Designing a minibinder against the C-terminal domain of TonB

This site on the TonB C-terminal domain of Winogradskyella jejuensis poses a mixed chemical problem: a binder has to cover nonpolar side chains while accommodating nearby charges and the backbone groups of exposed strands. All structures and outcomes here are computed, not measured.

Target sequence: MIILFSASSFAQETNCENSFVIVEDVPIYPGCHMKKNKTERKNCMSTKISKLISRKFNVKLADNLGLPNGLVKIVLHFKINKKGEIIDADADAPHRKLREEAIRVIKLIPKMKRPGMHRGQAVTVPFAIPVNFYIDS

Starting binder, 69 residues: MIEIYDFNYYHYELETEDGEIVYVSGYFDSDGEYEVIAYMYEGKKVKSVELSEEQEEKIKKEFLEKLKQ

Predicted starting complex, target first:
Amino acid sequence: MIILFSASSFAQETNCENSFVIVEDVPIYPGCHMKKNKTERKNCMSTKISKLISRKFNVKLADNLGLPNGLVKIVLHFKINKKGEIIDADADAPHRKLREEAIRVIKLIPKMKRPGMHRGQAVTVPFAIPVNFYIDS
Amino acid sequence: MIEIYDFNYYHYELETEDGEIVYVSGYFDSDGEYEVIAYMYEGKKVKSVELSEEQEEKIKKEFLEKLKQ
Repeated sequence: MIILFSASSFAQETNCENSFVIVEDVPIYPGCHMKKNKTERKNCMSTKISKLISRKFNVKLADNLGLPNGLVKIVLHFKINKKGEIIDADADAPHRKLREEAIRVIKLIPKMKRPGMHRGQAVTVPFAIPVNFYIDS
Repeated sequence: MIEIYDFNYYHYELETEDGEIVYVSGYFDSDGEYEVIAYMYEGKKVKSVELSEEQEEKIKKEFLEKLKQ
């Protein structure tokens, strides 16, 4: 239980929890390994994932779920592990059937050619990908 | 039409005093503004985490610094 006025200034001692930044090189998506540098490999991966989601996510599922017309926001979540495999797929969605569809689509993402790297070591990389679409029934 | 934002692959892991991990990821929205999403796993399910404005600004600043590299 913290005593808190805390806010005051920060205090001196809280030395707080460890916070750290992970990831210097993204995983290499199949077909992106020939790109010249890590920025181009990142853009290649982003484009391939975005195209896969756009082609595979069945937005018409939303038409009959009783959701209000307008913008639907979903956040796709997954990790890419040290072997380049997709794990821990889930989604933050306004309806269970949209969450299930998101998970199905995430699981279509292929194994990476290489995992994400930090200081020369393979690392597990978490992803959160926001996705929007409109329903107009 | 489905719109997918340009997501950034940098993230933070923030460890709470209880040893839980909060993940923070960033992305650029459709207006080009950089935003962050914080979340954690409770078992196999993801749960959103609210950050204070001060935490959000600090993390956004660090991500934007990394993007210059």

At the outset, the binder's N-terminal loop lies between a target helix and strand, while its sheet meets the target's strands. Each variant changes the binder and is compared with the working design, the best so far.

Variant 1. What would you expect Glu15Gly and Tyr41Leu to do to binding? Prediction: Probably weaken it greatly. Binder Tyr41, in strand 3, lies against target Lys79 and Asp88 and hydrogen-bonds to the latter's backbone, while binder Glu15, in strand 1, only grazes the target. The variant cannot be placed reliably. Leucine lacks the hydroxyl and glycine may loosen a strand, so either could be responsible. Neither is kept.

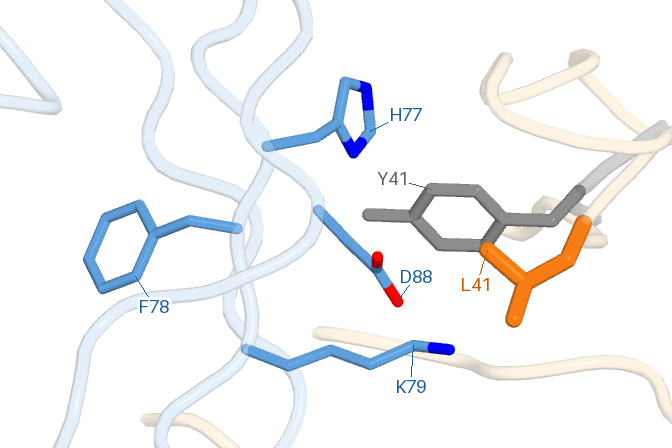
Tyr41Leu laid onto the earlier pose, with the old side chain gray, the new one orange, and target His77, Phe78, Lys79 and Asp88 blue. Each close-up shows one of several predicted models, with close polar atoms joined by dashes; the discussion ignores those that don't recur across predictions.

Variant 2. Where does Glu13Ser with Ile37Val stand relative to the working design? Prediction: Behind it. In strand 3, binder Ile37 touches target Val75 and Pro130, whereas valine merely skims target Ala128. Binder position 13, in strand 1, makes marginal contact either way. Lost nonpolar contact is a plausible cause, though it is not isolated, and both changes are dropped.

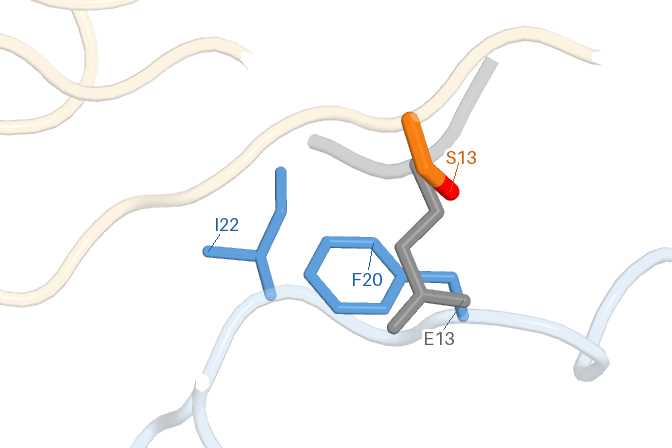
Glu13Ser near target Phe20 and Ile22.

Variant 3. Do Tyr9Gly and Ser25Glu bring a gain in affinity? Prediction: No, they reduce it. Binder Tyr9 reaches from the loop to target Val26, Lys42, Met45 and Phe127, and glycine leaves only faint contact. In strand 2, binder Glu25 gains a hydrogen bond to the backbone of target Ala128. Losing the ring or partly burying a carboxylate might outweigh that bond. The pair is discarded.

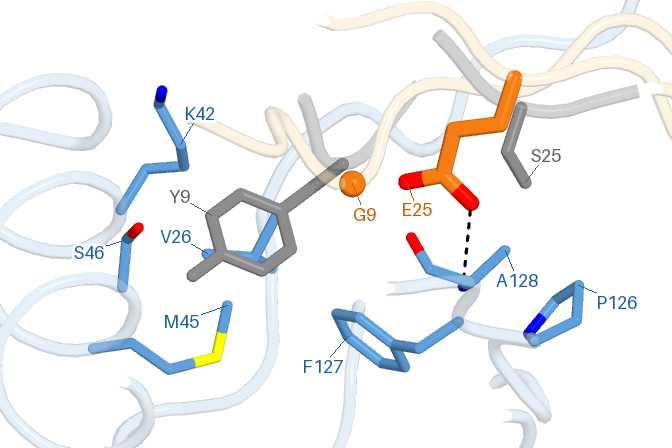
Tyr9Gly and Ser25Glu with target Val26, Lys42, Met45, Phe127 and Ala128.

Variant 4. Do Ile4Thr and Tyr39Val make a stronger binder? Prediction: No, a weaker one. In the loop, binder Thr4 keeps target Ser50 and Ile53 but loses Ser54 and Val131. Binder Val39, in strand 3, still meets target His77 and Ala128. Among other shifts, binder Tyr5 loses its backbone hydrogen bond to target Pro130. Polar threonine may unsettle the loop, or the missing ring may matter. Neither change stays.

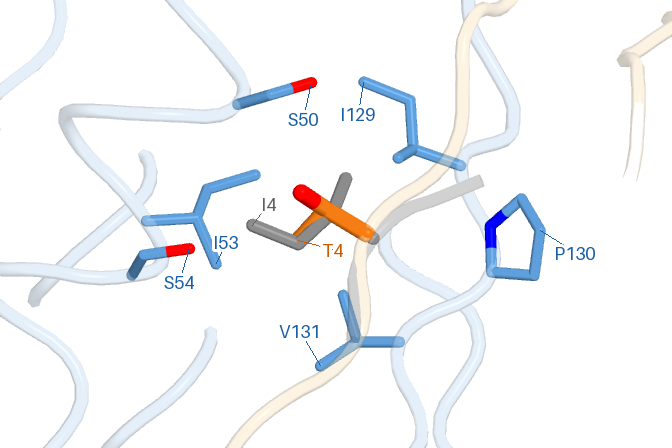
Ile4Thr among target Ser50, Ile53, Ser54 and Val131.

Variant 5. Would Glu13Leu with Val46Leu bind better or worse than the working design? Prediction: Far worse. Binder Val46, in strand 4, rests against target His77 and Asp90, its backbone hydrogen-bonding to the latter. Binder Glu13 only brushes the target. No dependable pose emerges for the variant, so contacts cannot explain the drop. The starting design stands.

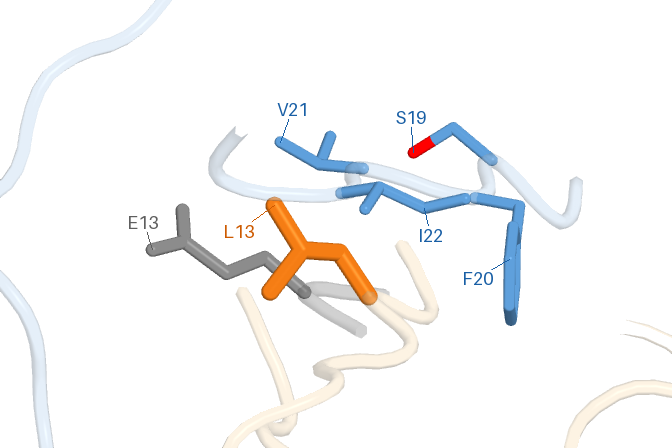
Glu13Leu beside target Ser19, Phe20, Val21 and Ile22.

Variant 6. What would you expect from Ile4Val and Tyr5Glu? Prediction: Probably stronger binding. Binder Val4 gives up target Ser54 but, unlike the similarly sized threonine, keeps target Val131, suggesting that nonpolar character matters here. Binder Glu5 preserves tyrosine's hydrogen bonds to target Pro130 and Asn132. The pose shifts, and binder Tyr10 meets target Phe20. Neither change can be credited alone, and both enter the working design.

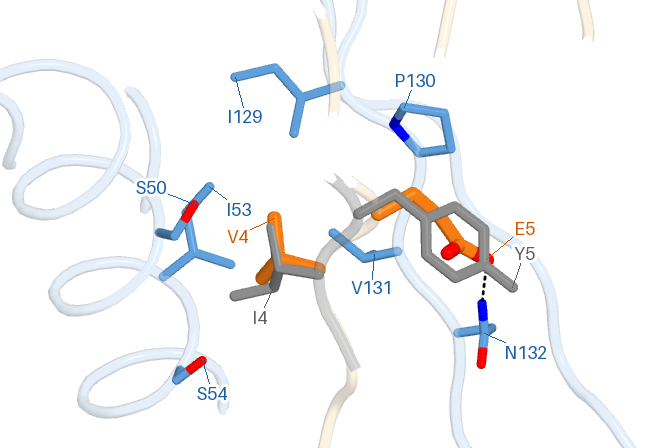
Ile4Val and Tyr5Glu with target Ser50, Ile53, Pro130, Val131 and Asn132.

Variant 7. Where do Glu5Lys and Tyr12Leu leave the binder relative to the working design? Prediction: Level with it. Binder Lys5 loses the hydrogen bond to target Asn132 but retains the backbone pairing with target Pro130. In strand 1, binder Leu12 keeps target Phe20 and releases target Ser19. The retained contacts may be the ones that count. Neither change is adopted.

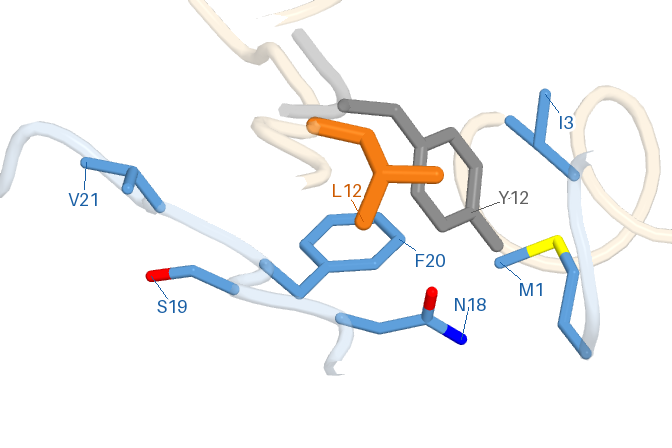
Tyr12Leu near target Asn18, Ser19, Phe20 and Val21.

Variant 8. Do Val22Phe and Val46Arg raise affinity? Prediction: No, they reduce it sharply. Binder position 22, in strand 2, goes from no steady contact to touching target Phe5. Binder Arg46 forms salt bridges with target Asp90 and Asp92, but valine's backbone hydrogen bond is gone. The pose moves, separating binder His11 from target Val21 and binder Tyr10 from target Phe20. These losses may outweigh the new charge pairs, and both changes are rejected.

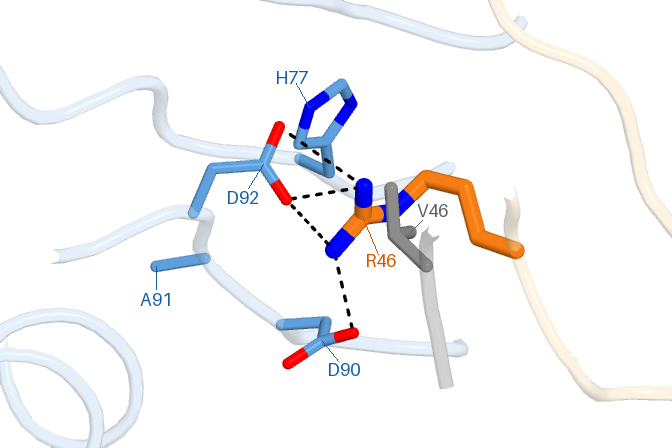
Val46Arg with target His77, Asp90 and Asp92.

Variant 9. Is the Glu5Asn, Tyr10Leu variant a stronger binder? Prediction: No, it binds about as well. Binder Asn5 reproduces glutamate's contacts, again suggesting that charge matters little there. Further along the loop, binder Leu10 keeps target Ile22 but loses target Phe20. As the pose shifts, binder Tyr9 trades target Met45 and Phe127 for Val23, and binder Phe7 gains target Ile49. The working design is unchanged.

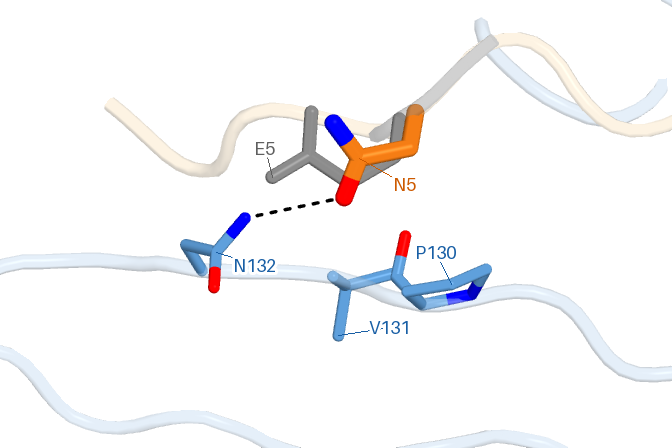
Glu5Asn alongside target Pro130, Val131 and Asn132.

Variant 10. Would Ser25Asn with Lys66Ile bind better or worse? Prediction: Better. Where serine hardly reaches target Ala128, binder Asn25 sits against it and hydrogen-bonds to the backbone of target Pro126. On the binder's helix, Ile66 meets target Phe20 and Ile22 as lysine does. A neutral amide plausibly suits the exposed backbone, and isoleucine the nonpolar patch. Both are carried forward, their separate contributions unknown.

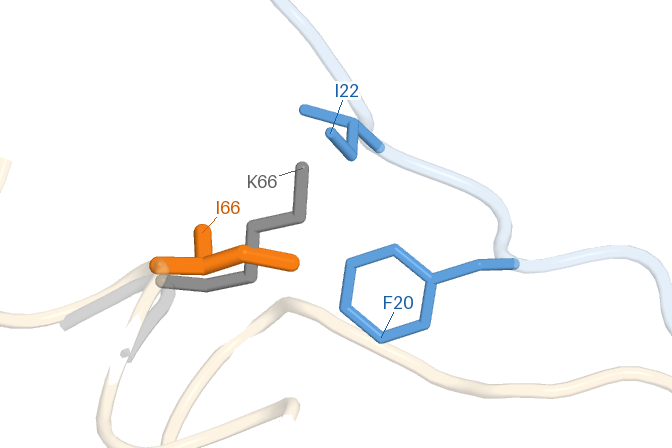
Lys66Ile beside target Phe20 and Ile22.

Variant 11. What, if anything, would Ser48Arg and Ile59Leu do to binding? Prediction: Probably nothing. In strand 4, binder Arg48 only grazes target Asp92, like serine, and forms no salt bridge. Binder position 59, in the helix, has no lasting target contact with either side chain. Neither change is kept.

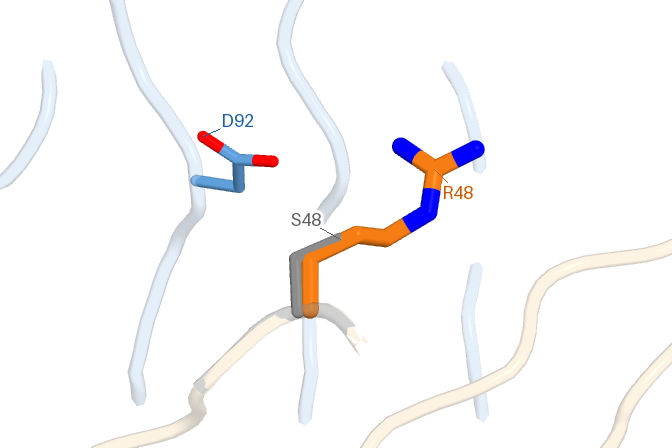
Ser48Arg near target Asp92.

Variant 12. Where does Tyr9Gly with Glu50Val stand against the working design? Prediction: Ahead of it. Glycine surrenders tyrosine's packing and its hydrogen bonds to target Lys42 and Ser46. However, the backbone of binder Phe7 now bonds to target Ser46, binder Tyr10 reaches target Lys42, and binder Asn25 reaches target Phe127. In another loop, binder Val50 finds target Ala11, where glutamate has no steady partner. Since Tyr9Gly also appears in the unfavorable third variant, its effect may depend on context, or Glu50Val may supply the gain. Both are kept.

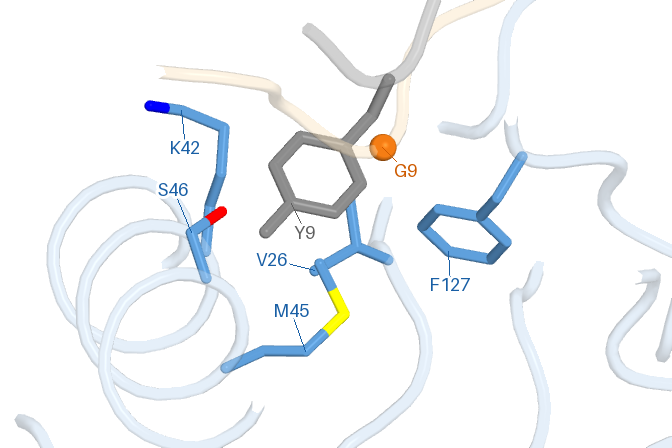
Tyr9Gly with target Val26, Lys42, Met45, Ser46 and Phe127.

Variant 13. Do Asn8Arg and His11Trp improve affinity? Prediction: No, they lower it. In the loop, binder Asn8 rests against target Lys42, and arginine puts a like charge beside that lysine. Binder Trp11 adds target Val125 to histidine's contact with target Pro126, but the contacts just gained by binder Phe7, Tyr10 and Asn25 disappear. Repulsion or added bulk may be responsible. Both changes are dropped.

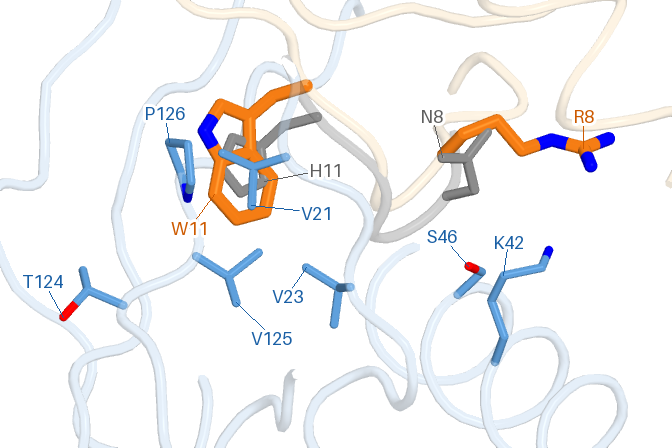
His11Trp and Asn8Arg with target Lys42, Ser46, Val125 and Pro126.

Variant 14. Do Lys45Val and Glu62Asp give a stronger binder? Prediction: No, it binds about as well. In strand 4, binder Lys45 skims target Asp90 and Arg99, and valine skims only the aspartate. Binder position 62, in the helix, makes no steady contact before or after. Both positions appear peripheral, and the working design stands.

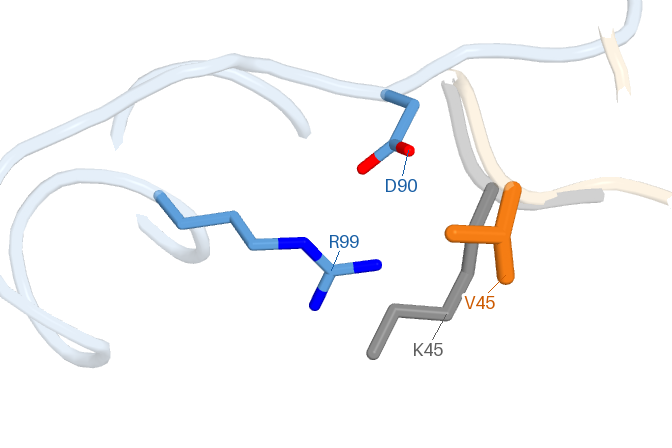
Lys45Val near target Asp90 and Arg99.

Variant 15. Would Tyr12Ile with Glu53Lys bind better or worse? Prediction: Neither; about the same. Binder Ile12 keeps target Phe20 and adds target Ser19, suggesting, as leucine does, that a ring is unnecessary here. The charge reversal at position 53 of the binder's helix involves no stable target contact. Neither is adopted.

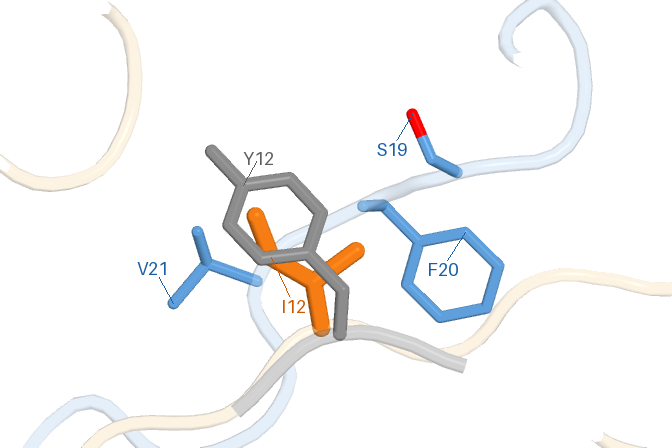
Tyr12Ile beside target Ser19, Phe20 and Val21.

Variant 16. What would you expect Tyr10Val and Glu17Asp to do to binding? Prediction: Probably weaken it. Binder Tyr10 now leans on target Lys42, whereas valine only brushes target Ile22. Binder Asp17, in a loop, gains faint contact with target Gln12 and Glu13, and binder Asn25 loses a hydrogen bond to the backbone of target Ala128. Leucine is tolerated at binder position 10 in the ninth variant, so the ring may matter more once binder Tyr9 is gone, though Glu17Asp could contribute. Neither is kept.

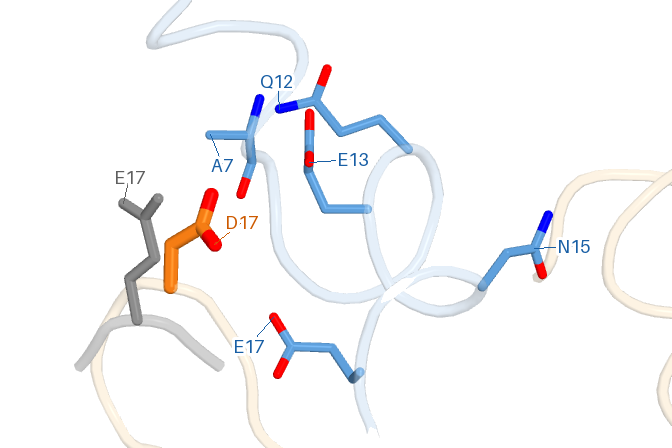
Glu17Asp near target Gln12, Glu13 and Asn15.

The best design overall is variant 12, which carries Ile4Val, Tyr5Glu, Tyr9Gly, Ser25Asn, Glu50Val and Lys66Ile. It is predicted to bind far better than the starting design, with a confidently modelled interface.

Final sequence: MIEVEDFNGYHYELETEDGEIVYVNGYFDSDGEYEVIAYMYEGKKVKSVVLSEEQEEKIKKEFLEILKQ

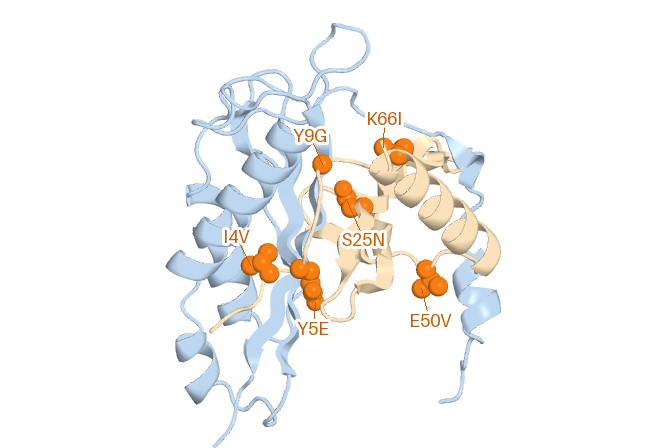
The final complex, with the target pale blue, the binder pale orange, and side chains that differ from the start as orange spheres.

The predictions favor a binder loop with nonpolar Ile2, Val4 and Phe7 between the target's helix and strand, and backbone pairing with target Pro130 and Asn132. On the binder's sheet, Tyr23, Tyr27, Ile37, Tyr39, Tyr41 and compact Val46 cover the target's strands, while the neutral amide of Asn25 bonds to their backbone. Nonpolar side chains at binder positions 50 and 66 meet target Ala11 and Ile22. Binder position 5 tolerates either charge or none, and position 12 accepts aromatic or aliphatic side chains.

Because changes come in pairs, the cautions are inferences. In the binder, the predictions favor avoiding a polar residue at 4, a positive charge at 8, smaller side chains at 37, 39 and 41, and larger ones at 46. With glycine at 9, they favor keeping Tyr10 against target Lys42.